How can a small protein hold on to a surface where greasy side chains, charged groups and bare backbone lie side by side? That was the problem posed by the catalytic subunit of bacterial molybdopterin synthase. The site offered aromatic loop residues to cover, helices of mixed polarity, and a strand edge available for hydrogen bonding.

The target sequence was: MTSGMGAAVYFSGVVRGSEDAQPISAIEYECFRPMAEHQFHQLFDELERRWPVESVRLVHRIGVVQVNEQSLWVEVVAPHRGEAFVACQWLIDEMKRVVPIWKKPQP

The starting design, an 83-residue minibinder, was: QAERSAREMVRLFAMFMAQLRAAGKDPLSEQTEEILRTFARDEGYSDEEIDELIAEAEELLSRGEIPYPRYEDDPELEVRWRR

The predicted pose of the binder on its target:
Amino acid sequence: MTSGMGAAVYFSGVVRGSEDAQPISAIEYECFRPMAEHQFHQLFDELERRWPVESVRLVHRIGVVQVNEQSLWVEVVAPHRGEAFVACQWLIDEMKRVVPIWKKPQP
Amino acid sequence: QAERSAREMVRLFAMFMAQLRAAGKDPLSEQTEEILRTFARDEGYSDEEIDELIAEAEELLSRGEIPYPRYEDDPELEVRWRR
Repeated sequence: MTSGMGAAVYFSGVVRGSEDAQPISAIEYECFRPMAEHQFHQLFDELERRWPVESVRLVHRIGVVQVNEQSLWVEVVAPHRGEAFVACQWLIDEMKRVVPIWKKPQP
Repeated sequence: QAERSAREMVRLFAMFMAQLRAAGKDPLSEQTEEILRTFARDEGYSDEEIDELIAEAEELLSRGEIPYPRYEDDPELEVRWRR
């Protein structure tokens, strides 16, 4: 057990006002939940194998998210900050590659 | 994590492809294939078996008999893990 003083890293993904150099007002997110949940659990298993993290929590909004609103929130808790940052970045990069969440920009 | 049968895998693939098509996305894009292959490898399938799973799912999709999955209108996807 690796509890005690440690690090918590938080990431907030915020919808920007443009997509592919075009102004937008919002993004509509959809996902295929059965595969999305499975893929996240597989990513968590790999993350634990790579780094001594204590916990991971991730929330992605589904449906219409306005510009300047948060679409993604991630928390990674680990014994030290280096592993918390690295694991958080890895998780976000991998979810964008293999988790079935897609966006539909709204003009 | 239990291994899914080939029949269940084909059904899931076809449902995912149908949902993408309903959203105006290419159900056979390079990204879609990467997602499908990653999922199937995690379930223990070889690349050759995955080729067959994708081909069968494409055929089911072409017949138009896969119901679009209707999941609850949950405004969030939340996942967590802890030691």

The binder laid two helices over the target's Phe32, Met35, Val98, Pro100 and Trp102, and paired its lone strand with the target's strand around Leu58. Every structure here was computed, and every effect reflects a prediction model's rating of the interface, with nothing measured.

## Trial 1: Positions 23 and 42

With proline in place of Ala23 and glutamate in place of Asp42, the design ranked worse than the start. Glu42, in the second helix, traded contact with target Gln42 for a hydrogen bond to His38. In the first helix, binder Phe16 lost target Phe32 and Trp102. Proline may have distorted that helix, although neither mutation was tested alone.

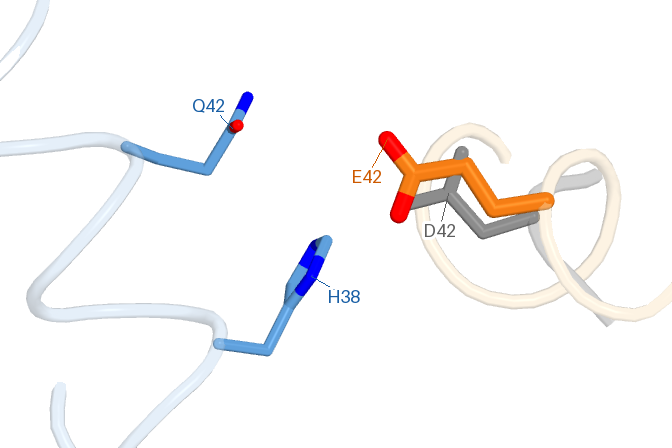
Glutamate (orange) in place of Asp42 (gray) beside target His38 and Gln42 (blue), with the old binder laid onto the new pose. Each close-up shows one of several predicted models, with close polar atoms joined by dashes; the description keeps to bonds found in a majority of the models.

## Trial 2: Positions 1, 23, 78 and 80

Leucine in place of Gln1, glutamate in place of Ala23, alanine in place of Glu78 and leucine in place of Arg80 made a far poorer predicted binder. The two strand residues had rested against target Val59 and Arg57. The model could no longer place the binder reliably, leaving the cause unclear.

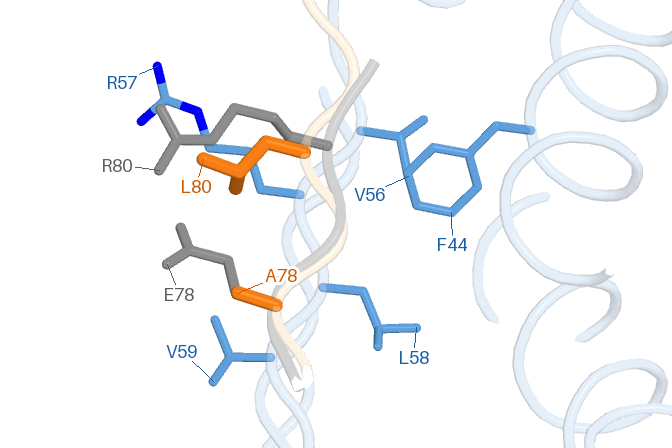
Leucine in place of Arg80 and alanine in place of Glu78, with target Arg57 and Val59.

## Trial 3: Position 42

Leucine in place of Asp42 left the ranking about the same. Both side chains leaned on target Gln42, which suggested that this contact did not need a charge. The start remained the best design so far.

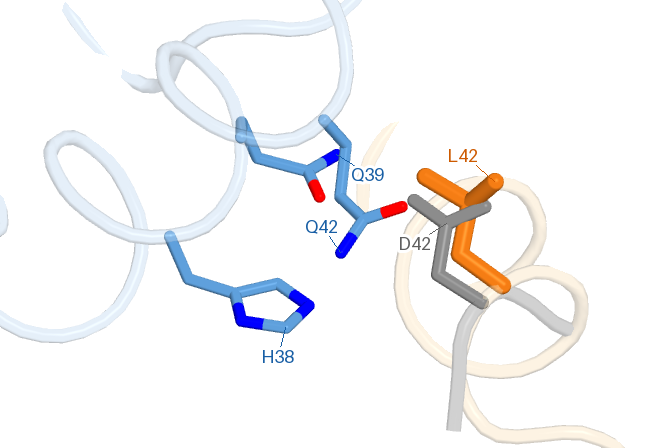
Leucine in place of Asp42, near target His38, Gln39 and Gln42.

## Trial 4: Position 38

The modelled interface improved with valine in place of Thr38, in the second helix. Both residues sat against target Val98. Valine has nearly threonine's shape, with a methyl replacing the hydroxyl, so it probably suited that nonpolar neighbour better. The mutation was carried forward.

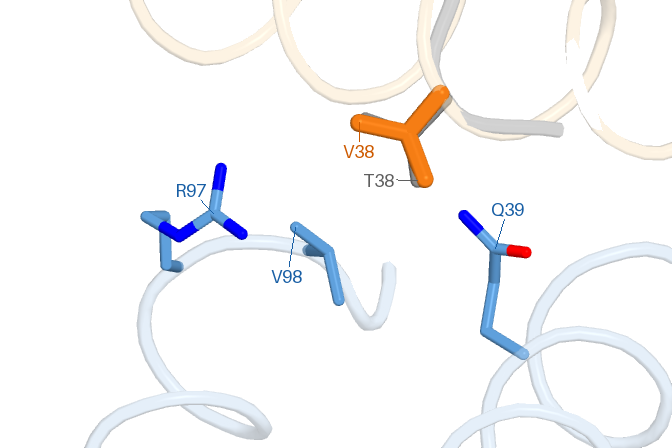
Valine in place of Thr38, beside target Arg97 and Val98.

## Trial 5: Positions 23, 36, 39 and 42

Next came glutamine in place of each of Ala23, Leu36 and Asp42, plus aspartate in place of Phe39. This design ranked far worse and yielded no trustworthy complex. In the second helix, Leu36 and Phe39 had both covered target Met35, so making them polar plausibly spoiled a hydrophobic patch.

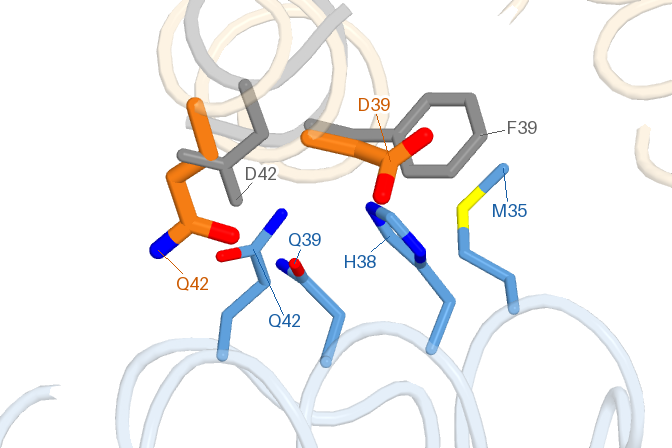
Aspartate in place of Phe39 and glutamine in place of Asp42, with target Met35, His38 and Gln42.

## Trial 6: Positions 16, 23, 31 and 76

A design with tyrosine in place of Phe16, serine in place of Ala23, histidine in place of Gln31 and leucine in place of Glu76 was predicted to bind far worse. Phe16 had nestled among target Phe32, Met35, Pro100 and Trp102, while binder Gln31 had hydrogen-bonded to the backbone of target Lys96. A hydroxyl in that greasy cluster may have been costly, but the new complex was too uncertain to tell.

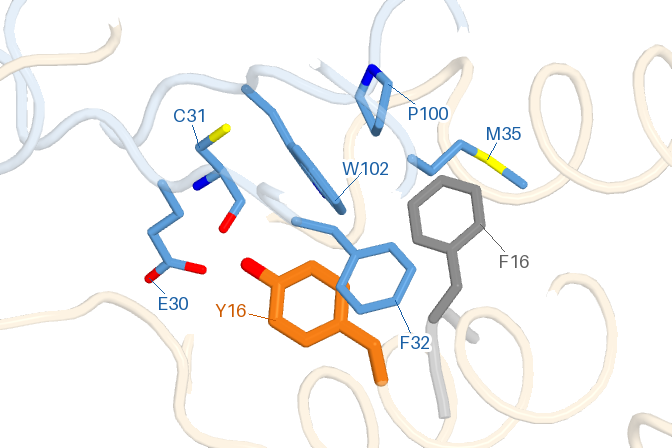
Tyrosine in place of Phe16, among target Phe32, Met35, Pro100 and Trp102.

## Trial 7: Positions 20 and 36

With proline in place of Leu20 and phenylalanine in place of Leu36, the modelled interface deteriorated sharply. The leucines, one on each helix, had touched target Trp102 and Met35 respectively, and neither replacement kept a steady contact. Binder Phe16 also lost target Met35 and Pro100. Proline lacks the amide hydrogen that a helix relies on, and may have displaced the first helix.

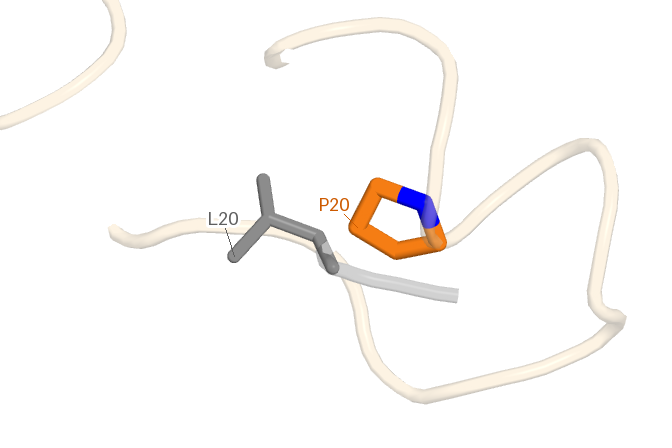
Proline in place of Leu20, with the old binder laid onto the new pose and no target residue near enough to draw.

## Trial 8: Positions 42 and 81

Asparagine in place of Asp42 and arginine in place of Trp81 gave a better predicted binder. Asn42 still touched target Gln42. On the strand, Arg81 preserved tryptophan's backbone pairing with target Val56 and its packing against Phe44 and Glu48. It added salt bridges to target Asp45 and Glu48 and a hydrogen bond to the backbone of His41.

Arginine's long stem and charged tip seemed well matched to an aromatic ring flanked by acids, though its share of the gain was not isolated. Both mutations were kept.

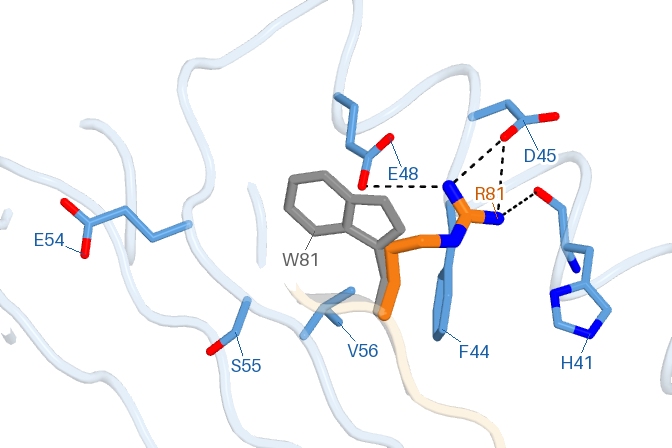
Arginine in place of Trp81, with target His41, Phe44, Asp45 and Glu48.

## Trial 9: Positions 25 and 80

Threonine in place of Lys25 and tyrosine in place of Arg80 made the design far less likely to bind, by the model, which found no convincing arrangement. From its loop, Lys25 had lain against target Trp102 and hydrogen-bonded to the backbone of Lys103. Threonine was probably too short for both jobs, but the tyrosine on the strand could also have contributed.

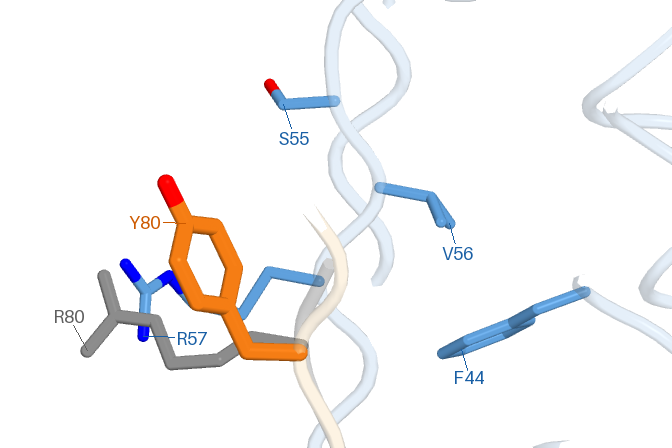
Tyrosine in place of Arg80, near target Ser55, Val56 and Arg57.

## Trial 10: Position 80

Predicted binding was essentially unchanged by glutamate in place of Arg80. An awkward meeting of positive charges with target Arg57 became a salt bridge, yet this brought no clear benefit, perhaps because water screens such pairs. The mutation was set aside.

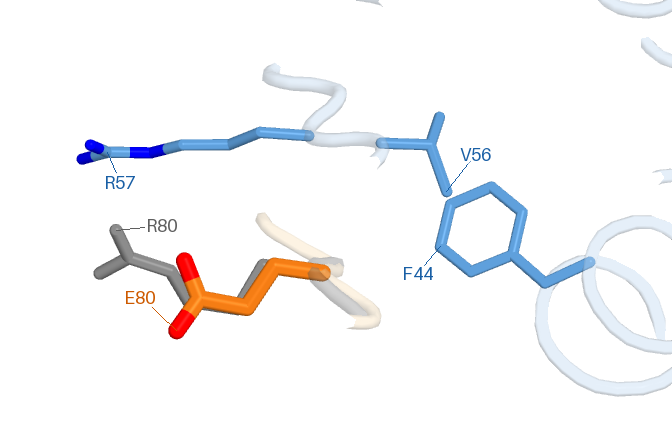
Glutamate in place of Arg80, beside target Arg57.

## Trial 11: Positions 12 and 15

The first helix received glutamate in place of Leu12 and leucine in place of Met15, and the design ranked far worse. Both original residues had pressed against target Phe32. Glu12 still did, but Leu15 lost steady contact, and binder Gln19 lost its hydrogen bond to target Cys31. A carboxylate was probably a poor cover for the aromatic ring.

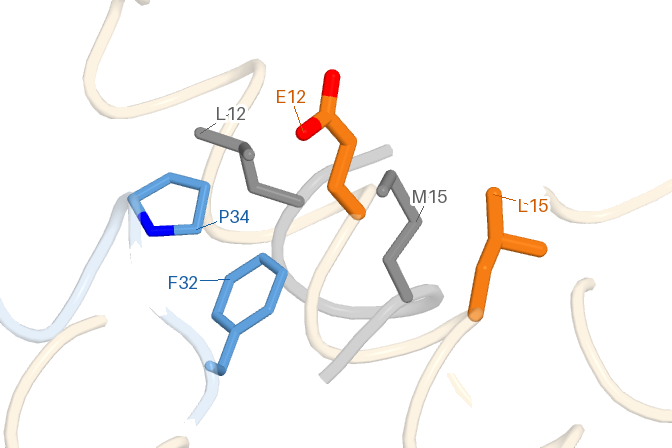
Glutamate in place of Leu12 and leucine in place of Met15, with target Phe32 and Pro34.

## Trial 12: Position 19

Asparagine in place of Gln19, also in the first helix, produced a far poorer predicted binder. Glutamine had hydrogen-bonded to the backbone of target Cys31 while resting on Trp102. Asparagine did neither and touched target Phe32 instead. It carries the same amide on a chain one carbon shorter, so reach appeared to be crucial.

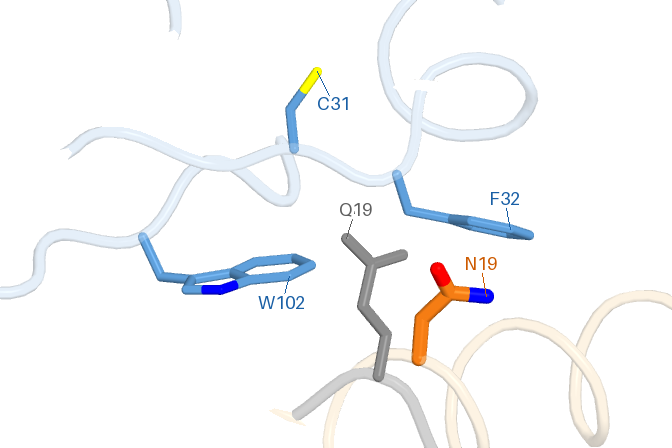
Asparagine in place of Gln19, with target Cys31, Phe32 and Trp102.

## Trial 13: Positions 74, 75, 76 and 78

Where the binder's loop entered its strand, this trial put glutamate in place of Asp74, arginine in place of Pro75, leucine in place of Glu76 and aspartate in place of Glu78. The modelled interface deteriorated. Asp78 kept the salt bridge to target Arg57, but binder residue 74 let go of target Arg33. Binder Leu77 also shifted off target Glu37 and Phe40, suggesting a less well seated strand.

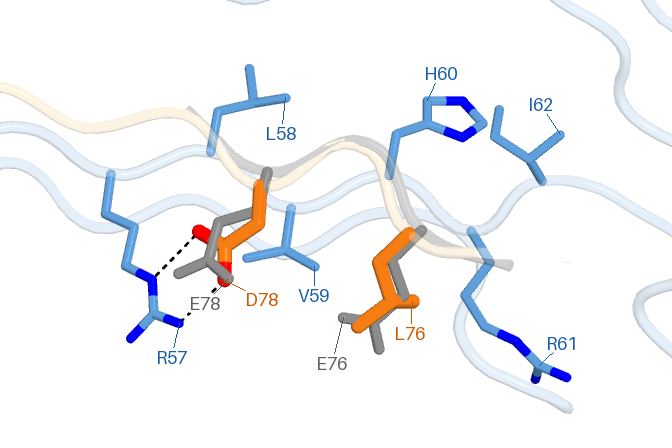
Leucine in place of Glu76 and aspartate in place of Glu78, along target Arg57, Val59 and Arg61.

## Trial 14: Position 36

With valine in place of Leu36, the design ranked about level with the best design so far and was not kept. The shorter side chain only grazed target Met35, so leucine's fuller contact from the second helix seemed to add little.

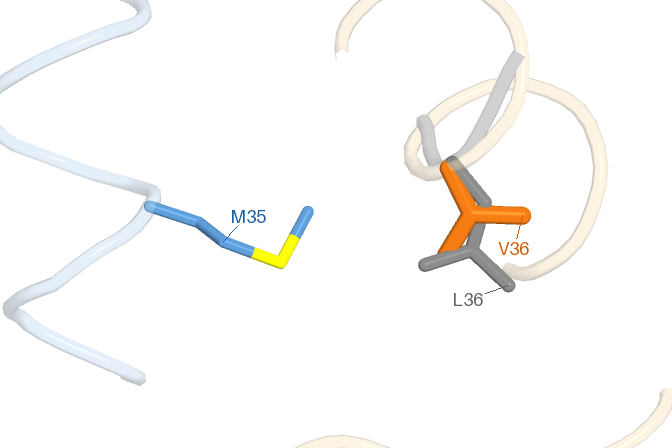
Valine in place of Leu36, beside target Met35.

## Trial 15: Positions 13 and 39

Glycine in place of Phe13 and methionine in place of Phe39 left the design predicted to bind far worse, with no dependable placement on the target. The two rings, one from each helix, had both contacted target Met35. Removing them may have uncovered that residue, and glycine may also have loosened the first helix.

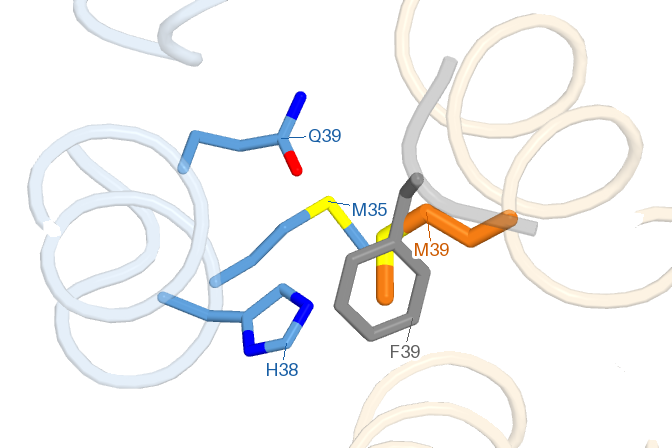
Methionine in place of Phe39, with target Met35, His38 and Gln39.

## Trial 16: Position 23

Serine in place of Ala23, on its own, made the design more likely to bind, by the model. From the first helix, alanine had merely brushed target Glu30, Trp102 and Lys104. Serine formed a hydrogen bond to Trp102, a plausible source of the gain, and was carried forward. In trial 6, the accompanying mutations had apparently masked its value.

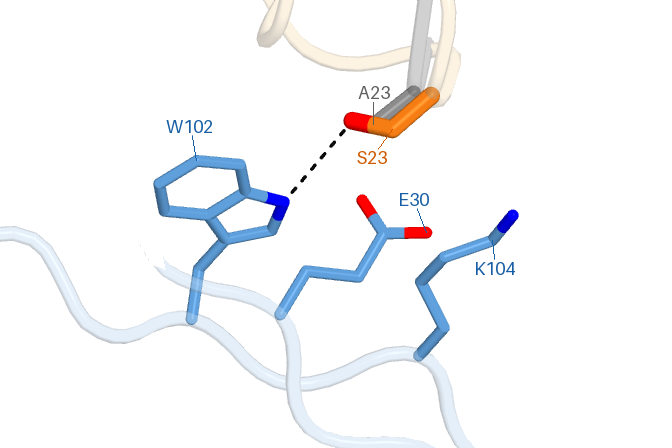
Serine in place of Ala23, near target Glu30, Trp102 and Lys104.

## Trial 17: Positions 19 and 81

With leucine in place of Gln19 and tyrosine in place of Arg81, the design ranked far worse. Leucine could not supply the hydrogen bond to target Cys31, and binder Ser23 lost its bond to target Trp102. Tyrosine kept the strand pairing and hydrogen-bonded to target Glu48, but gave up both salt bridges. Given trial 12, losing Gln19 could explain much of the drop.

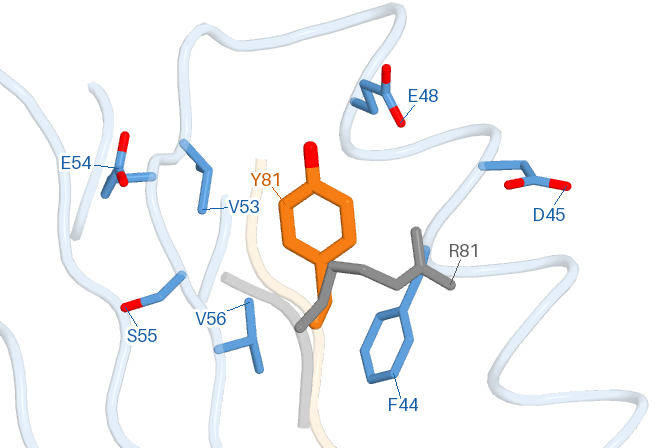
Tyrosine in place of Arg81, with target Phe44, Asp45, Glu48 and Val56.

## Trial 18: Positions 12 and 83

Phenylalanine in place of Leu12 and histidine in place of Arg83 gave a much poorer predicted binder. Leu12 had touched target Phe32, and the terminal arginine had hydrogen-bonded to the target backbone at Glu48, Val53 and Glu54. Crowding at one end or lost reach at the other was conceivable, but no reliable structure emerged to decide.

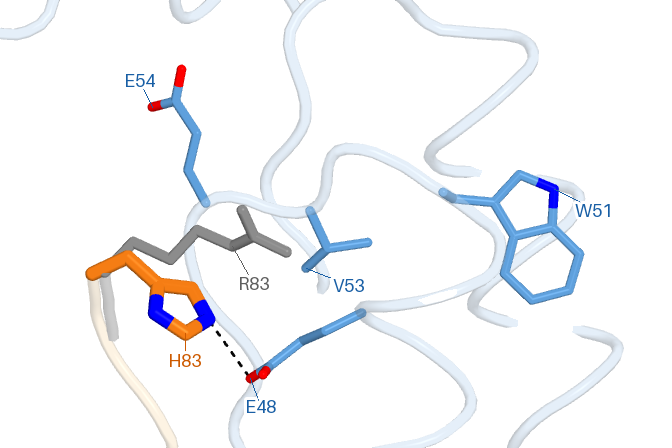
Histidine in place of Arg83, near target Glu48, Val53 and Glu54.

## Trial 19: Positions 76, 78, 79 and 80

This trial combined asparagine in place of Glu76, aspartate in place of Glu78, tryptophan in place of Val79 and glutamate in place of Arg80. The modelled interface improved, and all four were kept.

Trp79 retained valine's backbone pairing with target Leu58 and its contacts with Phe40 and Phe44, while extending to Glu37 and His41. In the binder's loop, Asn76 left target Arg33 and Val59 to touch Arg61 and hydrogen-bond to the backbone of Ile62. Binder Asp78 kept the salt bridge with target Arg57, against which Glu80 simply rested. Broader coverage by the tryptophan ring was an attractive explanation, but no variant isolated it.

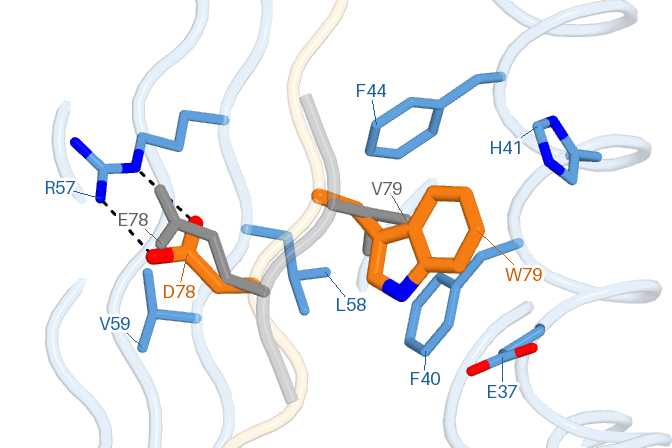
Tryptophan in place of Val79 and aspartate in place of Glu78, with target Phe40, His41, Phe44 and Arg57.

## What the predictions favored

The design from trial 19 was the best overall, with a confidently modelled interface, and ranked far better than the start. It carried Ser23, Val38, Asn42, Asn76, Asp78, Trp79, Glu80 and Arg81.

Its sequence was: QAERSAREMVRLFAMFMAQLRASGKDPLSEQTEEILRVFARNEGYSDEEIDELIAEAEELLSRGEIPYPRYEDDPNLDWERRR

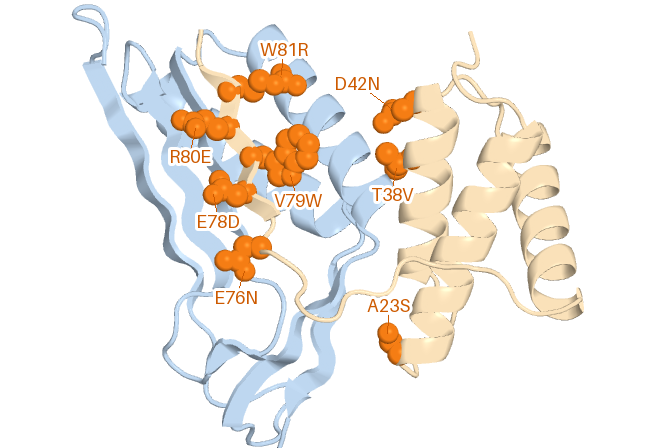
The final complex, with the target pale blue, the binder pale orange and side chains that differ from the start as orange spheres.

On the binder's helices, the predictions favored nonpolar side chains at 12, 13, 15, 16, 20 and 39 over target Phe32, Met35 and Trp102, though that evidence came from combined mutations. Single mutations supported valine at 38 against target Val98, glutamine at 19 to reach the backbone of target Cys31, and serine at 23, whose hydrogen bond went to target Glu30 in the final model.

Along the strand, they favored intact backbone pairing and combinations that put a large aromatic at 79, over target Phe40 and Phe44, and arginine at 81, facing target Asp45 and Glu48. Binder positions 36, 42 and 80 tolerated some change. The things to avoid, by the model, were a shorter side chain at 19 and, less certainly, proline or glycine in the first helix, charges in the hydrophobic patch, and loss of the binder's long Lys25 and Arg83.